# Antibody variants against a four helix bundle protein

The target is a four helix bundle protein from the Microgenomates group: MISTKQRLEDRLPILLRSVVRLCKKYQTELIAKRIIPQLVASIGSIGANYQEATAAMSKKDFVKCLKIARKEARESIIWLEGMDELSDGADKQIPEITQEVKEVSYILTSIISKTES

The starting antibody Fv, with heavy and light chains each numbered sequentially: VH: EVQLQESGPSLVKPSQTLSLTCSVTGDSRRIRLLSWIRKFPGNKLEYMGYIFFNLFDFYHPSLKSRISITRDTSKNQHYLQLSSVTTEDTATYYCANASSSYWGEGTLVTVSA VL: DIVLTQSPATLSVTPGDSVSLSCRASQSVSKYLHWYQQKSHESPRLLIKYTSKRASGIPSRFSGSGSGTDFTLSINSVETEDFGMYFCQQRKQPPVTFGGGTKLEIK

Co-folded model of the target and the binder:
Amino acid sequence: MISTKQRLEDRLPILLRSVVRLCKKYQTELIAKRIIPQLVASIGSIGANYQEATAAMSKKDFVKCLKIARKEARESIIWLEGMDELSDGADKQIPEITQEVKEVSYILTSIISKTES
Amino acid sequence: EVQLQESGPSLVKPSQTLSLTCSVTGDSRRIRLLSWIRKFPGNKLEYMGYIFFNLFDFYHPSLKSRISITRDTSKNQHYLQLSSVTTEDTATYYCANASSSYWGEGTLVTVSA
Amino acid sequence: DIVLTQSPATLSVTPGDSVSLSCRASQSVSKYLHWYQQKSHESPRLLIKYTSKRASGIPSRFSGSGSGTDFTLSINSVETEDFGMYFCQQRKQPPVTFGGGTKLEIK
Repeated sequence: MISTKQRLEDRLPILLRSVVRLCKKYQTELIAKRIIPQLVASIGSIGANYQEATAAMSKKDFVKCLKIARKEARESIIWLEGMDELSDGADKQIPEITQEVKEVSYILTSIISKTES
Repeated sequence: EVQLQESGPSLVKPSQTLSLTCSVTGDSRRIRLLSWIRKFPGNKLEYMGYIFFNLFDFYHPSLKSRISITRDTSKNQHYLQLSSVTTEDTATYYCANASSSYWGEGTLVTVSA
Repeated sequence: DIVLTQSPATLSVTPGDSVSLSCRASQSVSKYLHWYQQKSHESPRLLIKYTSKRASGIPSRFSGSGSGTDFTLSINSVETEDFGMYFCQQRKQPPVTFGGGTKLEIK
């Protein structure tokens, strides 16, 4: 339970797969069709920016990439809340995914703080 | 629990703009997507459109040139504006959440000279 | 636009009867067909979502079935509080549309 960086590398692909599976359940629902592309894009961008951060050549670029990943995590929560409203809170997969995104955001915040201190 | 309540004038003159407010009370964080629906005399229902946050909306194609749905997060209110009304816009207007599991009480609007 | 045709327009029954209300779509709506009840002087109430899933608090005497273009709302043993209007709604394709309604009335 120790390497925050190692756990994010493993968790982000799992998170994306979970979101894709959730979205397939709603893929032809009228309102969900408007939300799904945004949600998938924002979740995918968390992983993409985290991966870019691991290849950063400077501390400044590393922090920049993590801040972008955190911004994408926060955006994805908005889309997940929209999906939760459509289901009237009856799809328990949605709050589980939302909680994982919140934890990812907290981990990113912690890494940023430690790096900037 | 979420409660929705429509308010606004019950009588509007032709060619004017109909303006209605949907007030959200209770767990207002659950209402990020709000719809407007109207019921004409004769029991015909029409889904007018929705707004999601202030990010995107959808309007019924027949209303698109005349309708605006907006939101004020600080007041927990959503607004419907329908311009250039005619007597054919006489209806009971409802607001509802995304799934339409919660509806307001409805407000009858009569368009008459 | 997807047209939803409900039949019959009026259904007269005695409490205790079992009934079926029909909704036919002009093209496939997959499972995105919902049912609402509206009693006199009340707002519509969501009964069935996604063809067959009862909304919260809806008695088990209400059930939905169908797929594609043909859908049925069934009420097993109608109770006196069930009389009123019933509307189907599709959310497969914009614009969202409703059927014309079926009035369930006491015989």

Nothing here is measured; all structures and effects on binding are a model's predictions.

## 1. Heavy L55W and A98G

Heavy Leu55 rests on target Trp79, and heavy Ala98 on target Glu85 and Leu86. Are L55W and A98G expected to increase affinity?

No; little change is expected, so the starting design remains the parent sequence, the best so far. Trp55 additionally reaches target Glu75 and Ile78, while Gly98 trades packing for a backbone hydrogen bond to Glu85. Gains and losses may cancel.

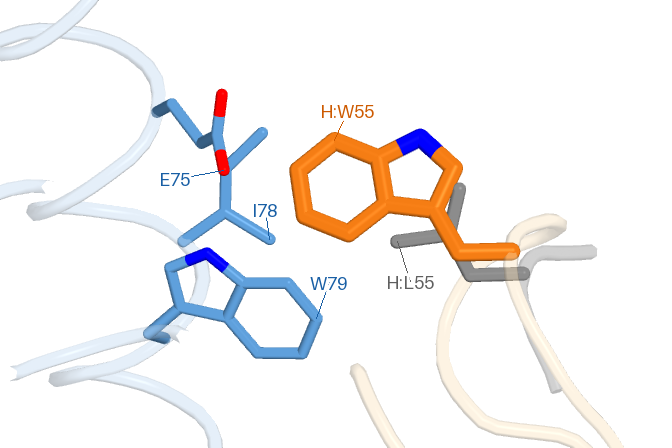
Heavy L55W beside target Glu75, Ile78 and Trp79, with the old side chain gray, the new one orange and target residues blue. Here and below, any dashes link polar atoms that lie close in one sampled model; a bond that most other predictions lack is treated as absent in the text.

## 2. Heavy L33M and Y50E, light R91H

Heavy Leu33 and Tyr50 lie against target Ile31. Leu33 also makes a backbone hydrogen bond to target Glu85, as light Arg91 does to target Leu30. In predicted binding, is this variant an improvement or a regression?

A large regression, with no reliable bound structure. Placing a charge beside hydrophobic Ile31 is a plausible cause, though any of the substitutions could contribute.

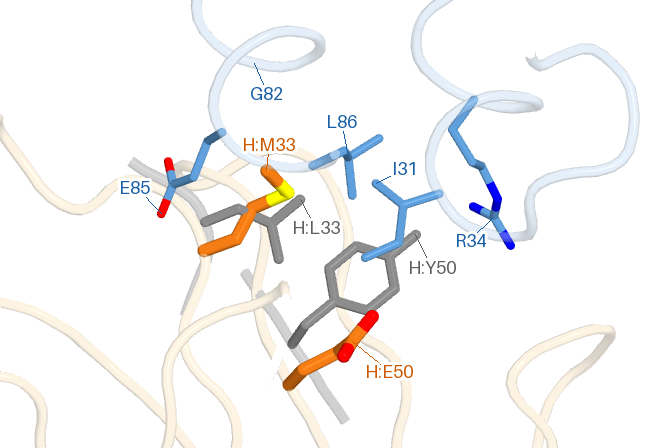
Heavy L33M and Y50E near target Ile31, Arg34 and Glu85.

## 3. Heavy S99N

Heavy Ser99 hydrogen-bonds to target Asp88. Should S99N be considered a predicted downgrade from the parent sequence?

No, an upgrade, and it is carried forward. Asn99 keeps that bond and adds one to the backbone of target Leu86. The longer amide probably bridges both partners, outweighing a lost contact between heavy Phe53 and target Ile78.

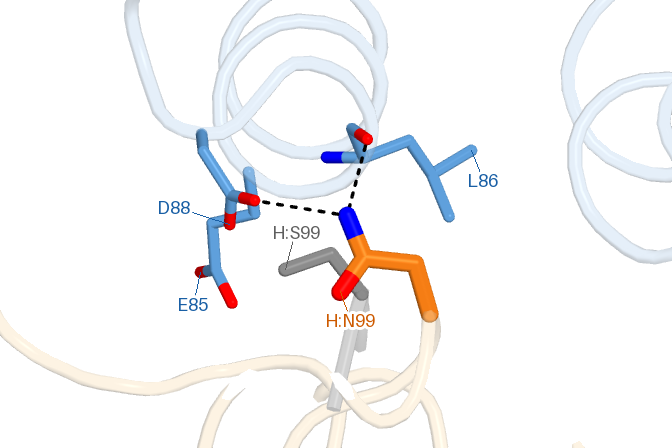
Heavy S99N with target Glu85, Leu86 and Asp88.

## 4. Heavy S101R

Heavy Ser101 also hydrogen-bonds to target Asp88. What happens to predicted binding with S101R?

It probably deteriorates. Arg101 forms a salt bridge with Asp88, but heavy Asn97 loses its bond to that residue, and heavy Asn99 its bond to the target Leu86 backbone. In this parent sequence, the long side chain seems to disturb its neighbours more than it helps.

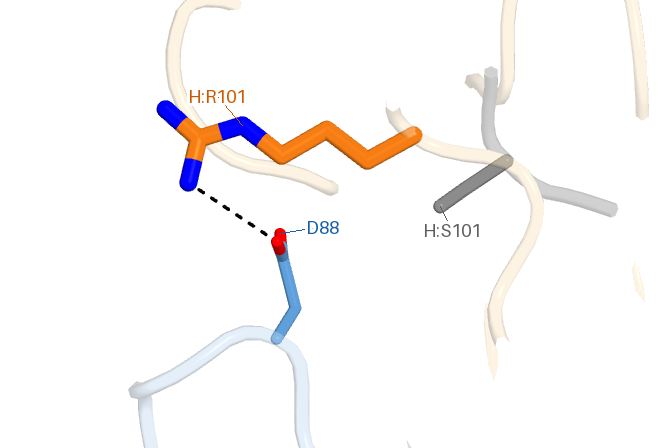
Heavy S101R with target Asp88.

## 5. Heavy A98G and light P95S

Heavy Ala98 now only grazes target Ile31 and Leu86, and light Pro95 has no stable target contact. Is this pair expected to increase affinity?

Yes, an increase is expected, and both substitutions join the parent sequence. Gly98 merely brushes Ile31 and Ser95 makes no lasting contact, so contacts do not explain the gain. Either substitution might let its CDR3 loop settle more comfortably.

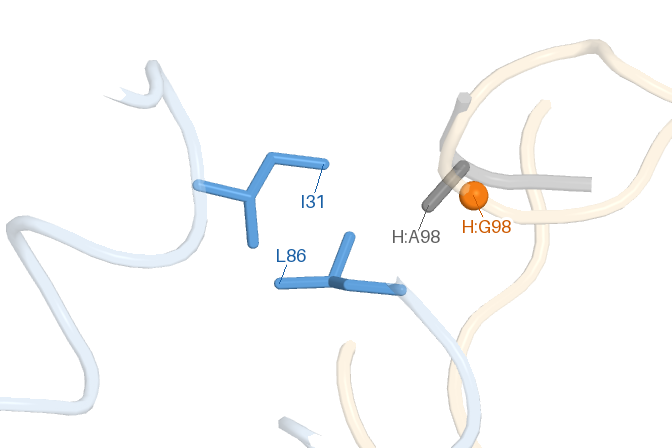
Heavy A98G near target Ile31 and Leu86.

## 6. Heavy F52D, F58L and Y102L

Heavy Phe52 covers target Ile78, Trp79 and Gly82, whereas heavy Phe58 and Tyr102 only skim target Arg34 and Asp88, respectively. Does the model make this variant an improvement or a regression?

A severe regression, without a dependable binding mode. F52D is the likeliest culprit, since it puts a carboxylate on a nonpolar helical patch, but it is not tested alone.

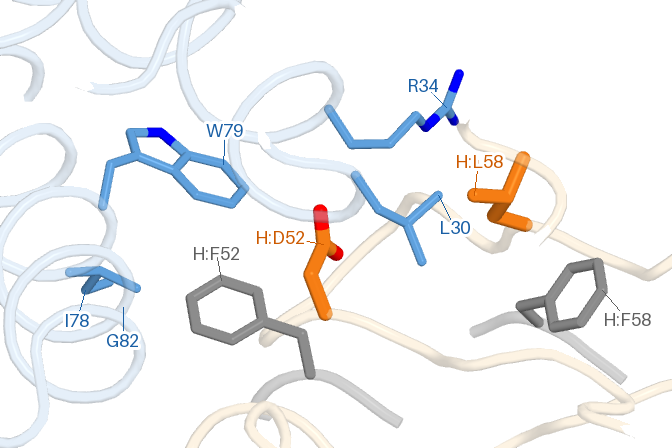
Heavy F52D and F58L near target Arg34, Ile78, Trp79 and Gly82.

## 7. Heavy I31K and F58W, light R91W

All three old residues make faint contacts: heavy Ile31 with target Glu85, heavy Phe58 with target Arg34, and light Arg91 with target Leu30 and Ile31. Should we expect a downgrade?

Yes, a downgrade is predicted. Lys31 makes a backbone hydrogen bond to Glu85, both tryptophans pack on Leu30, and Trp91 also bonds to its backbone. However, heavy Tyr50 loses a hydrogen bond to Arg34 and heavy Phe56 leaves target Ile35. The added bulk may displace better contacts.

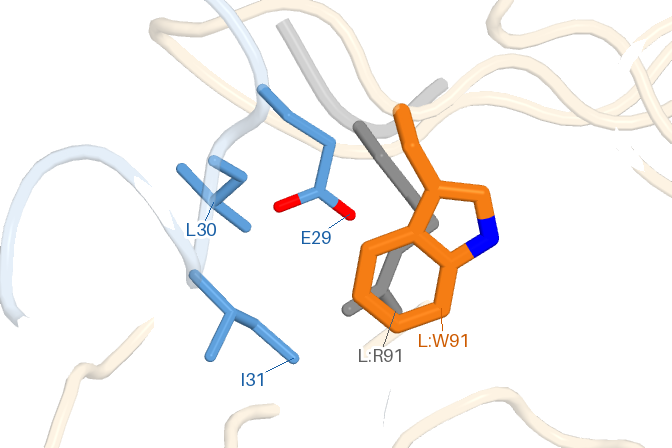
Light R91W with target Glu29, Leu30 and Ile31.

## 8. Heavy L55V and N99T, light Y32R

Heavy Leu55 touches target Trp79, heavy Asn99 bonds to target Leu86 and Asp88, and light Tyr32 packs against and bonds to target Thr28. How is binding predicted to respond?

It probably deteriorates sharply. Val55 still meets Trp79, Arg32 bonds to the Thr28 backbone, and Thr99 keeps the Asp88 bond but only packs on Leu86. Losing the Leu86 backbone bond and the tyrosine ring may matter, though the contacts hardly explain so large a drop.

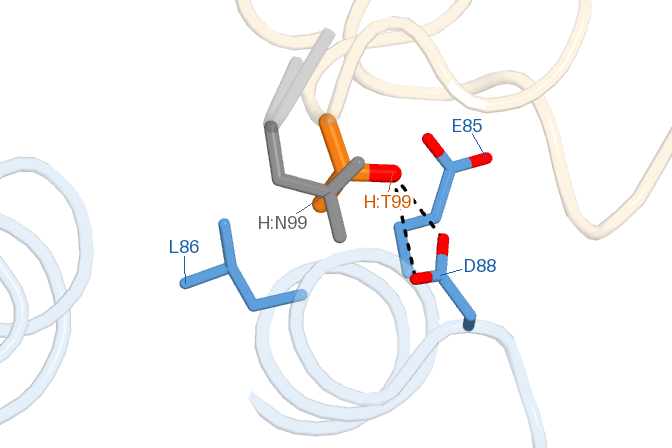
Heavy N99T with target Glu85, Leu86 and Asp88.

## 9. Light Q93G

Light Gln93 only brushes target Leu30. Is Q93G expected to raise affinity?

No; a decrease is expected. Gly93 touches Leu30 just as lightly, but the hydrogen bonds from heavy Tyr50, Asn97 and Asn99 to target Arg34, Asp88 and Leu86, respectively, disappear. Glycine may loosen light CDR3 and alter how the whole antibody sits.

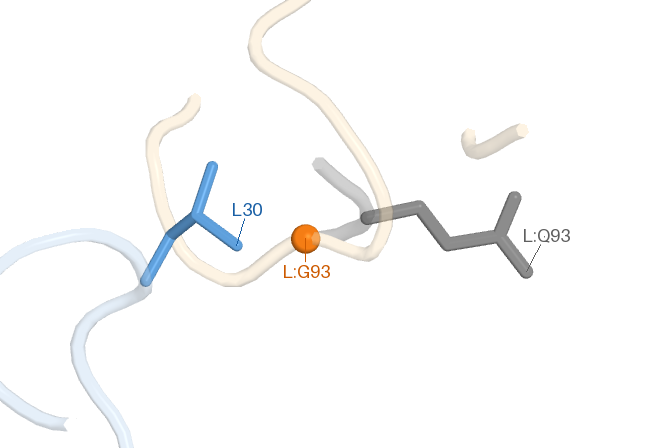
Light Q93G near target Leu30.

## 10. Heavy R32Y, Y50E and F56E

Heavy Arg32 forms a salt bridge with target Glu81 and a backbone bond to Glu85. Heavy Tyr50 and Phe56 both contact target Ile31 and Arg34, and Phe56 also covers Ile35 and Trp79. Is the predicted result an improvement or a regression?

A major regression; the model finds no trustworthy complex. The variant removes the salt bridge's positive charge and puts two acids against largely hydrophobic surface, probably too much for nearby Arg34 to offset.

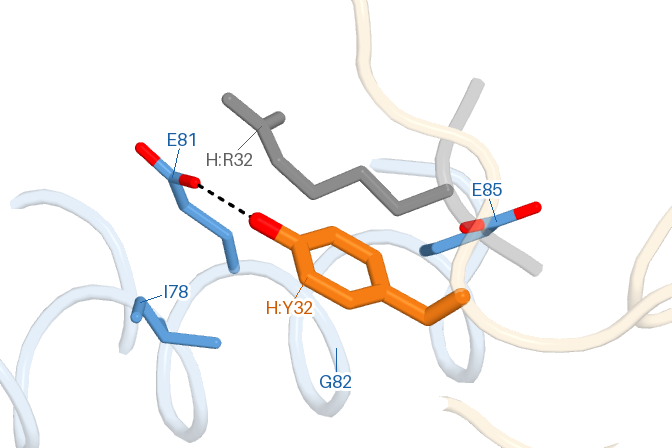
Heavy R32Y near target Ile78, Glu81, Gly82 and Glu85.

## 11. Heavy N97M and light P94L

Heavy Asn97 hydrogen-bonds to target Asp88, and light Pro94 leans on target Leu30. Does this variant count as a predicted downgrade?

Yes, a steep one. Leu94 stays on Leu30, but Met97 loses the hydrogen bond and scarcely reaches target Glu85. The antibody shifts, and heavy Arg32 gives up its bonds to target Glu81 and Glu85. Methionine may suit this acidic area poorly, although P94L could share the blame.

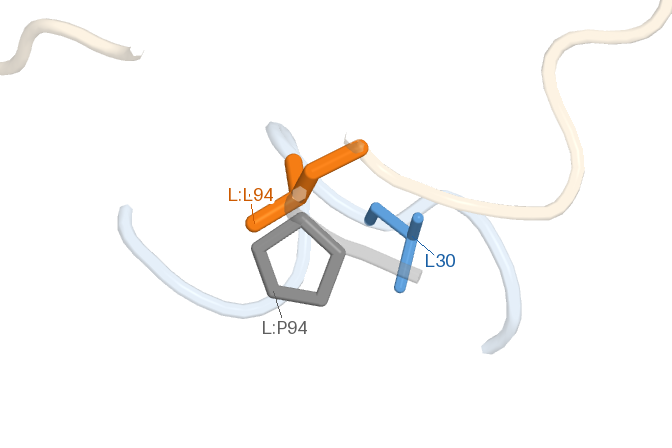
Light P94L with target Leu30.

## 12. Heavy L33I and S101R, light P94E

Heavy Leu33 packs on target Ile31 and Leu86, with a backbone bond to Glu85. Heavy Ser101 bonds to target Asp88, and light Pro94 touches target Leu30. What happens to predicted binding?

It probably improves, and all three substitutions enter the parent sequence. Ile33 keeps its predecessor's contacts and adds packing on Glu85. Glu94 stays on Leu30 and forms a salt bridge with target Arg34, while Arg101 forms one with Asp88. Heavy Asn97 and Asn99 release Asp88, and Asn97 and Gly98 now bond to Glu85.

Matched charges plausibly help. Yet S101R alone lowered predicted binding in an earlier parent sequence, so it either depends on context or is carried by its companions.

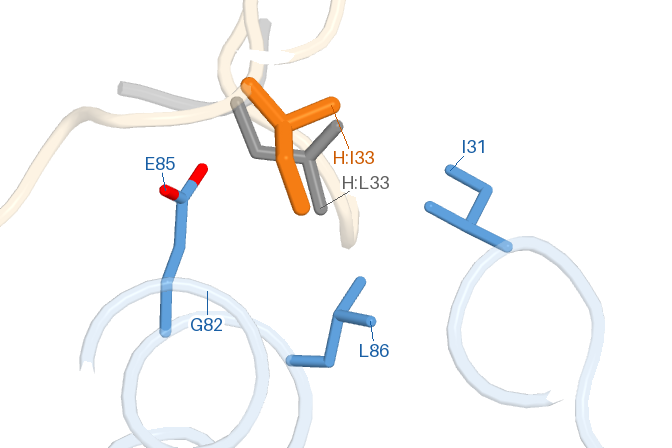
Heavy L33I with target Ile31, Glu85 and Leu86.

## 13. Light S30G, Q93G and V96I

Light Ser30 has no persistent target contact, and light Gln93 and Val96 just graze target Leu30. Is this variant expected to increase affinity?

No; a large decrease is expected. Ile96 packs on Leu30, while the glycines add no contacts. Light Arg91 loses its packing on Leu30, heavy Tyr50 its bond to target Arg34, and heavy Phe56 its contact with target Ile35. Two glycines may leave the light loops too flexible.

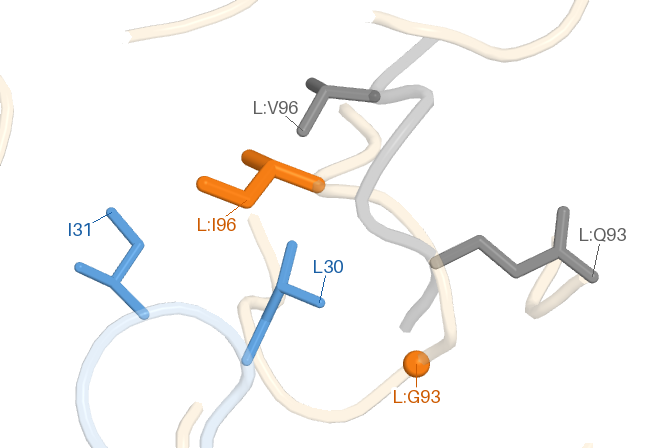
Light V96I and Q93G near target Leu30 and Ile31.

## 14. Heavy F53K and F58D, light Q93G

Heavy Phe53 rests on target Ile78, while heavy Phe58 and light Gln93 lightly touch target Arg34 and Leu30, respectively. In predicted binding, is this an improvement or a regression?

Neither; it performs on par, and the parent sequence stays. All three new residues make only glancing contacts. Heavy Tyr50 again loses its Arg34 bond, but heavy Asn99 regains target Asp88. Heavy positions 53 and 58 seem peripheral enough to accept charges, which may even offset a cost from Q93G.

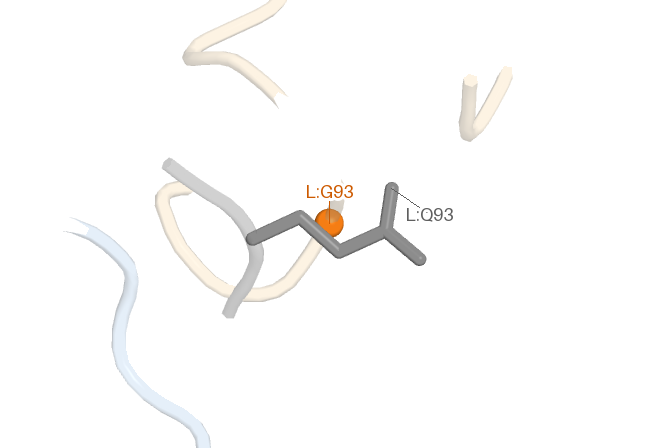
Light Q93G, with the old binder overlaid on the new pose and no target residue close enough to draw.

## 15. Heavy R29A and F56Y, light Y50F

Heavy Arg29 sits near the like-charged target Lys102, heavy Phe56 packs on target Arg34, Ile35 and Trp79, and light Tyr50 packs against and bonds to target Glu29. Should we anticipate a downgrade?

Yes, a large one is predicted. Ala29 removes the charge clash, but Tyr56 loses Ile35 and Phe50 cannot hydrogen-bond to Glu29. A hydroxyl may be unwelcome at heavy 56 and useful at light 50, though the effects are not separated.

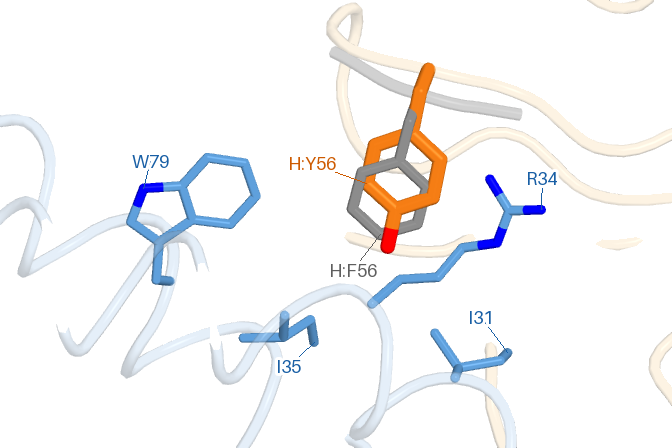
Heavy F56Y with target Ile31, Arg34, Ile35 and Trp79.

## 16. Light Q93G and V96I

Light Gln93 and Val96 each make marginal contact with target Leu30. What is predicted for binding when both are replaced?

It probably deteriorates. Gly93 still only skims Leu30, and Ile96 packs on target Leu30 and Ile31, but the same Arg91, Tyr50 and Phe56 contacts vanish as in variant 13. That variant differs only by S30G and fares worse, suggesting that light Ser30 matters indirectly, perhaps through loop shape.

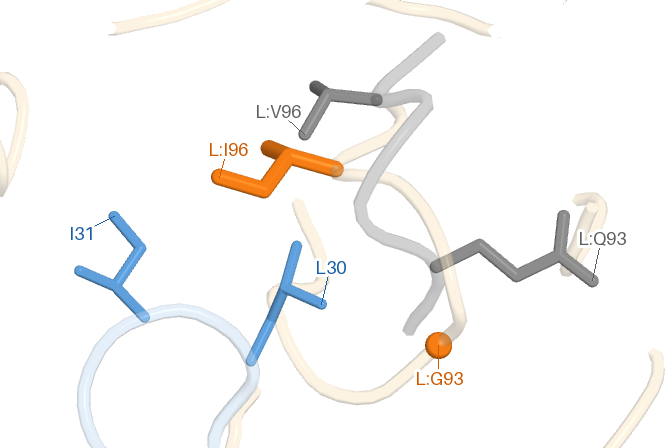
Light V96I and Q93G beside target Leu30 and Ile31.

## What the predictions favor

Variant 12 is the best overall, with a confidently modelled interface and far better predicted binding than the start. It carries heavy L33I, A98G, S99N and S101R, and light P94E and P95S.

Its sequence: VH: EVQLQESGPSLVKPSQTLSLTCSVTGDSRRIRILSWIRKFPGNKLEYMGYIFFNLFDFYHPSLKSRISITRDTSKNQHYLQLSSVTTEDTATYYCANGNSRYWGEGTLVTVSA VL: DIVLTQSPATLSVTPGDSVSLSCRASQSVSKYLHWYQQKSHESPRLLIKYTSKRASGIPSRFSGSGSGTDFTLSINSVETEDFGMYFCQQRKQESVTFGGGTKLEIK

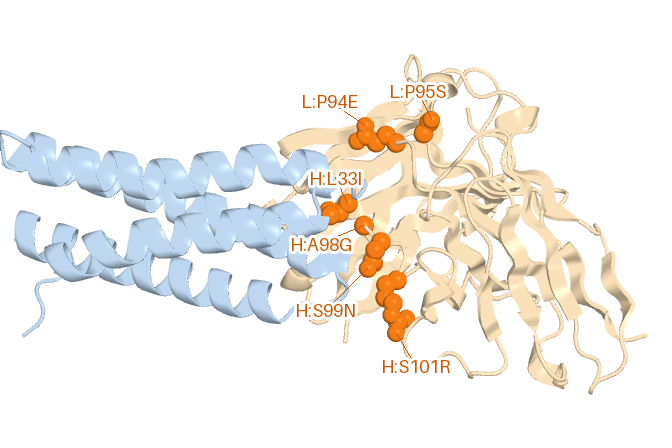
The final complex, with the target pale blue, the binder pale orange and side chains that differ from the start as orange spheres.

The predictions favor hydrophobic cover for target Ile31, Ile35, Ile78, Trp79 and Leu86, supplied by an aliphatic residue at heavy 33 and aromatic rings at heavy 50, 52 and 56. Around this core, the best design pairs opposite charges: heavy Arg32 with target Glu81, heavy Arg101 with target Asp88, and light Glu94 with target Arg34, although Arg101 shows no benefit alone.

Small or polar residues at heavy 97 to 99 hydrogen-bond to target Glu85 and Leu86, and Asn99 is the only substitution shown to help by itself. Light Tyr32 and Tyr50 bond to target Thr28 and Glu29. Heavy 53 and 58 appear more tolerant.

The predictions discourage glycine at light 30 and 93 and, on evidence from combined substitutions, acids at heavy 50, 52 and 56, methionine at heavy 97, and extra bulk against target Leu30.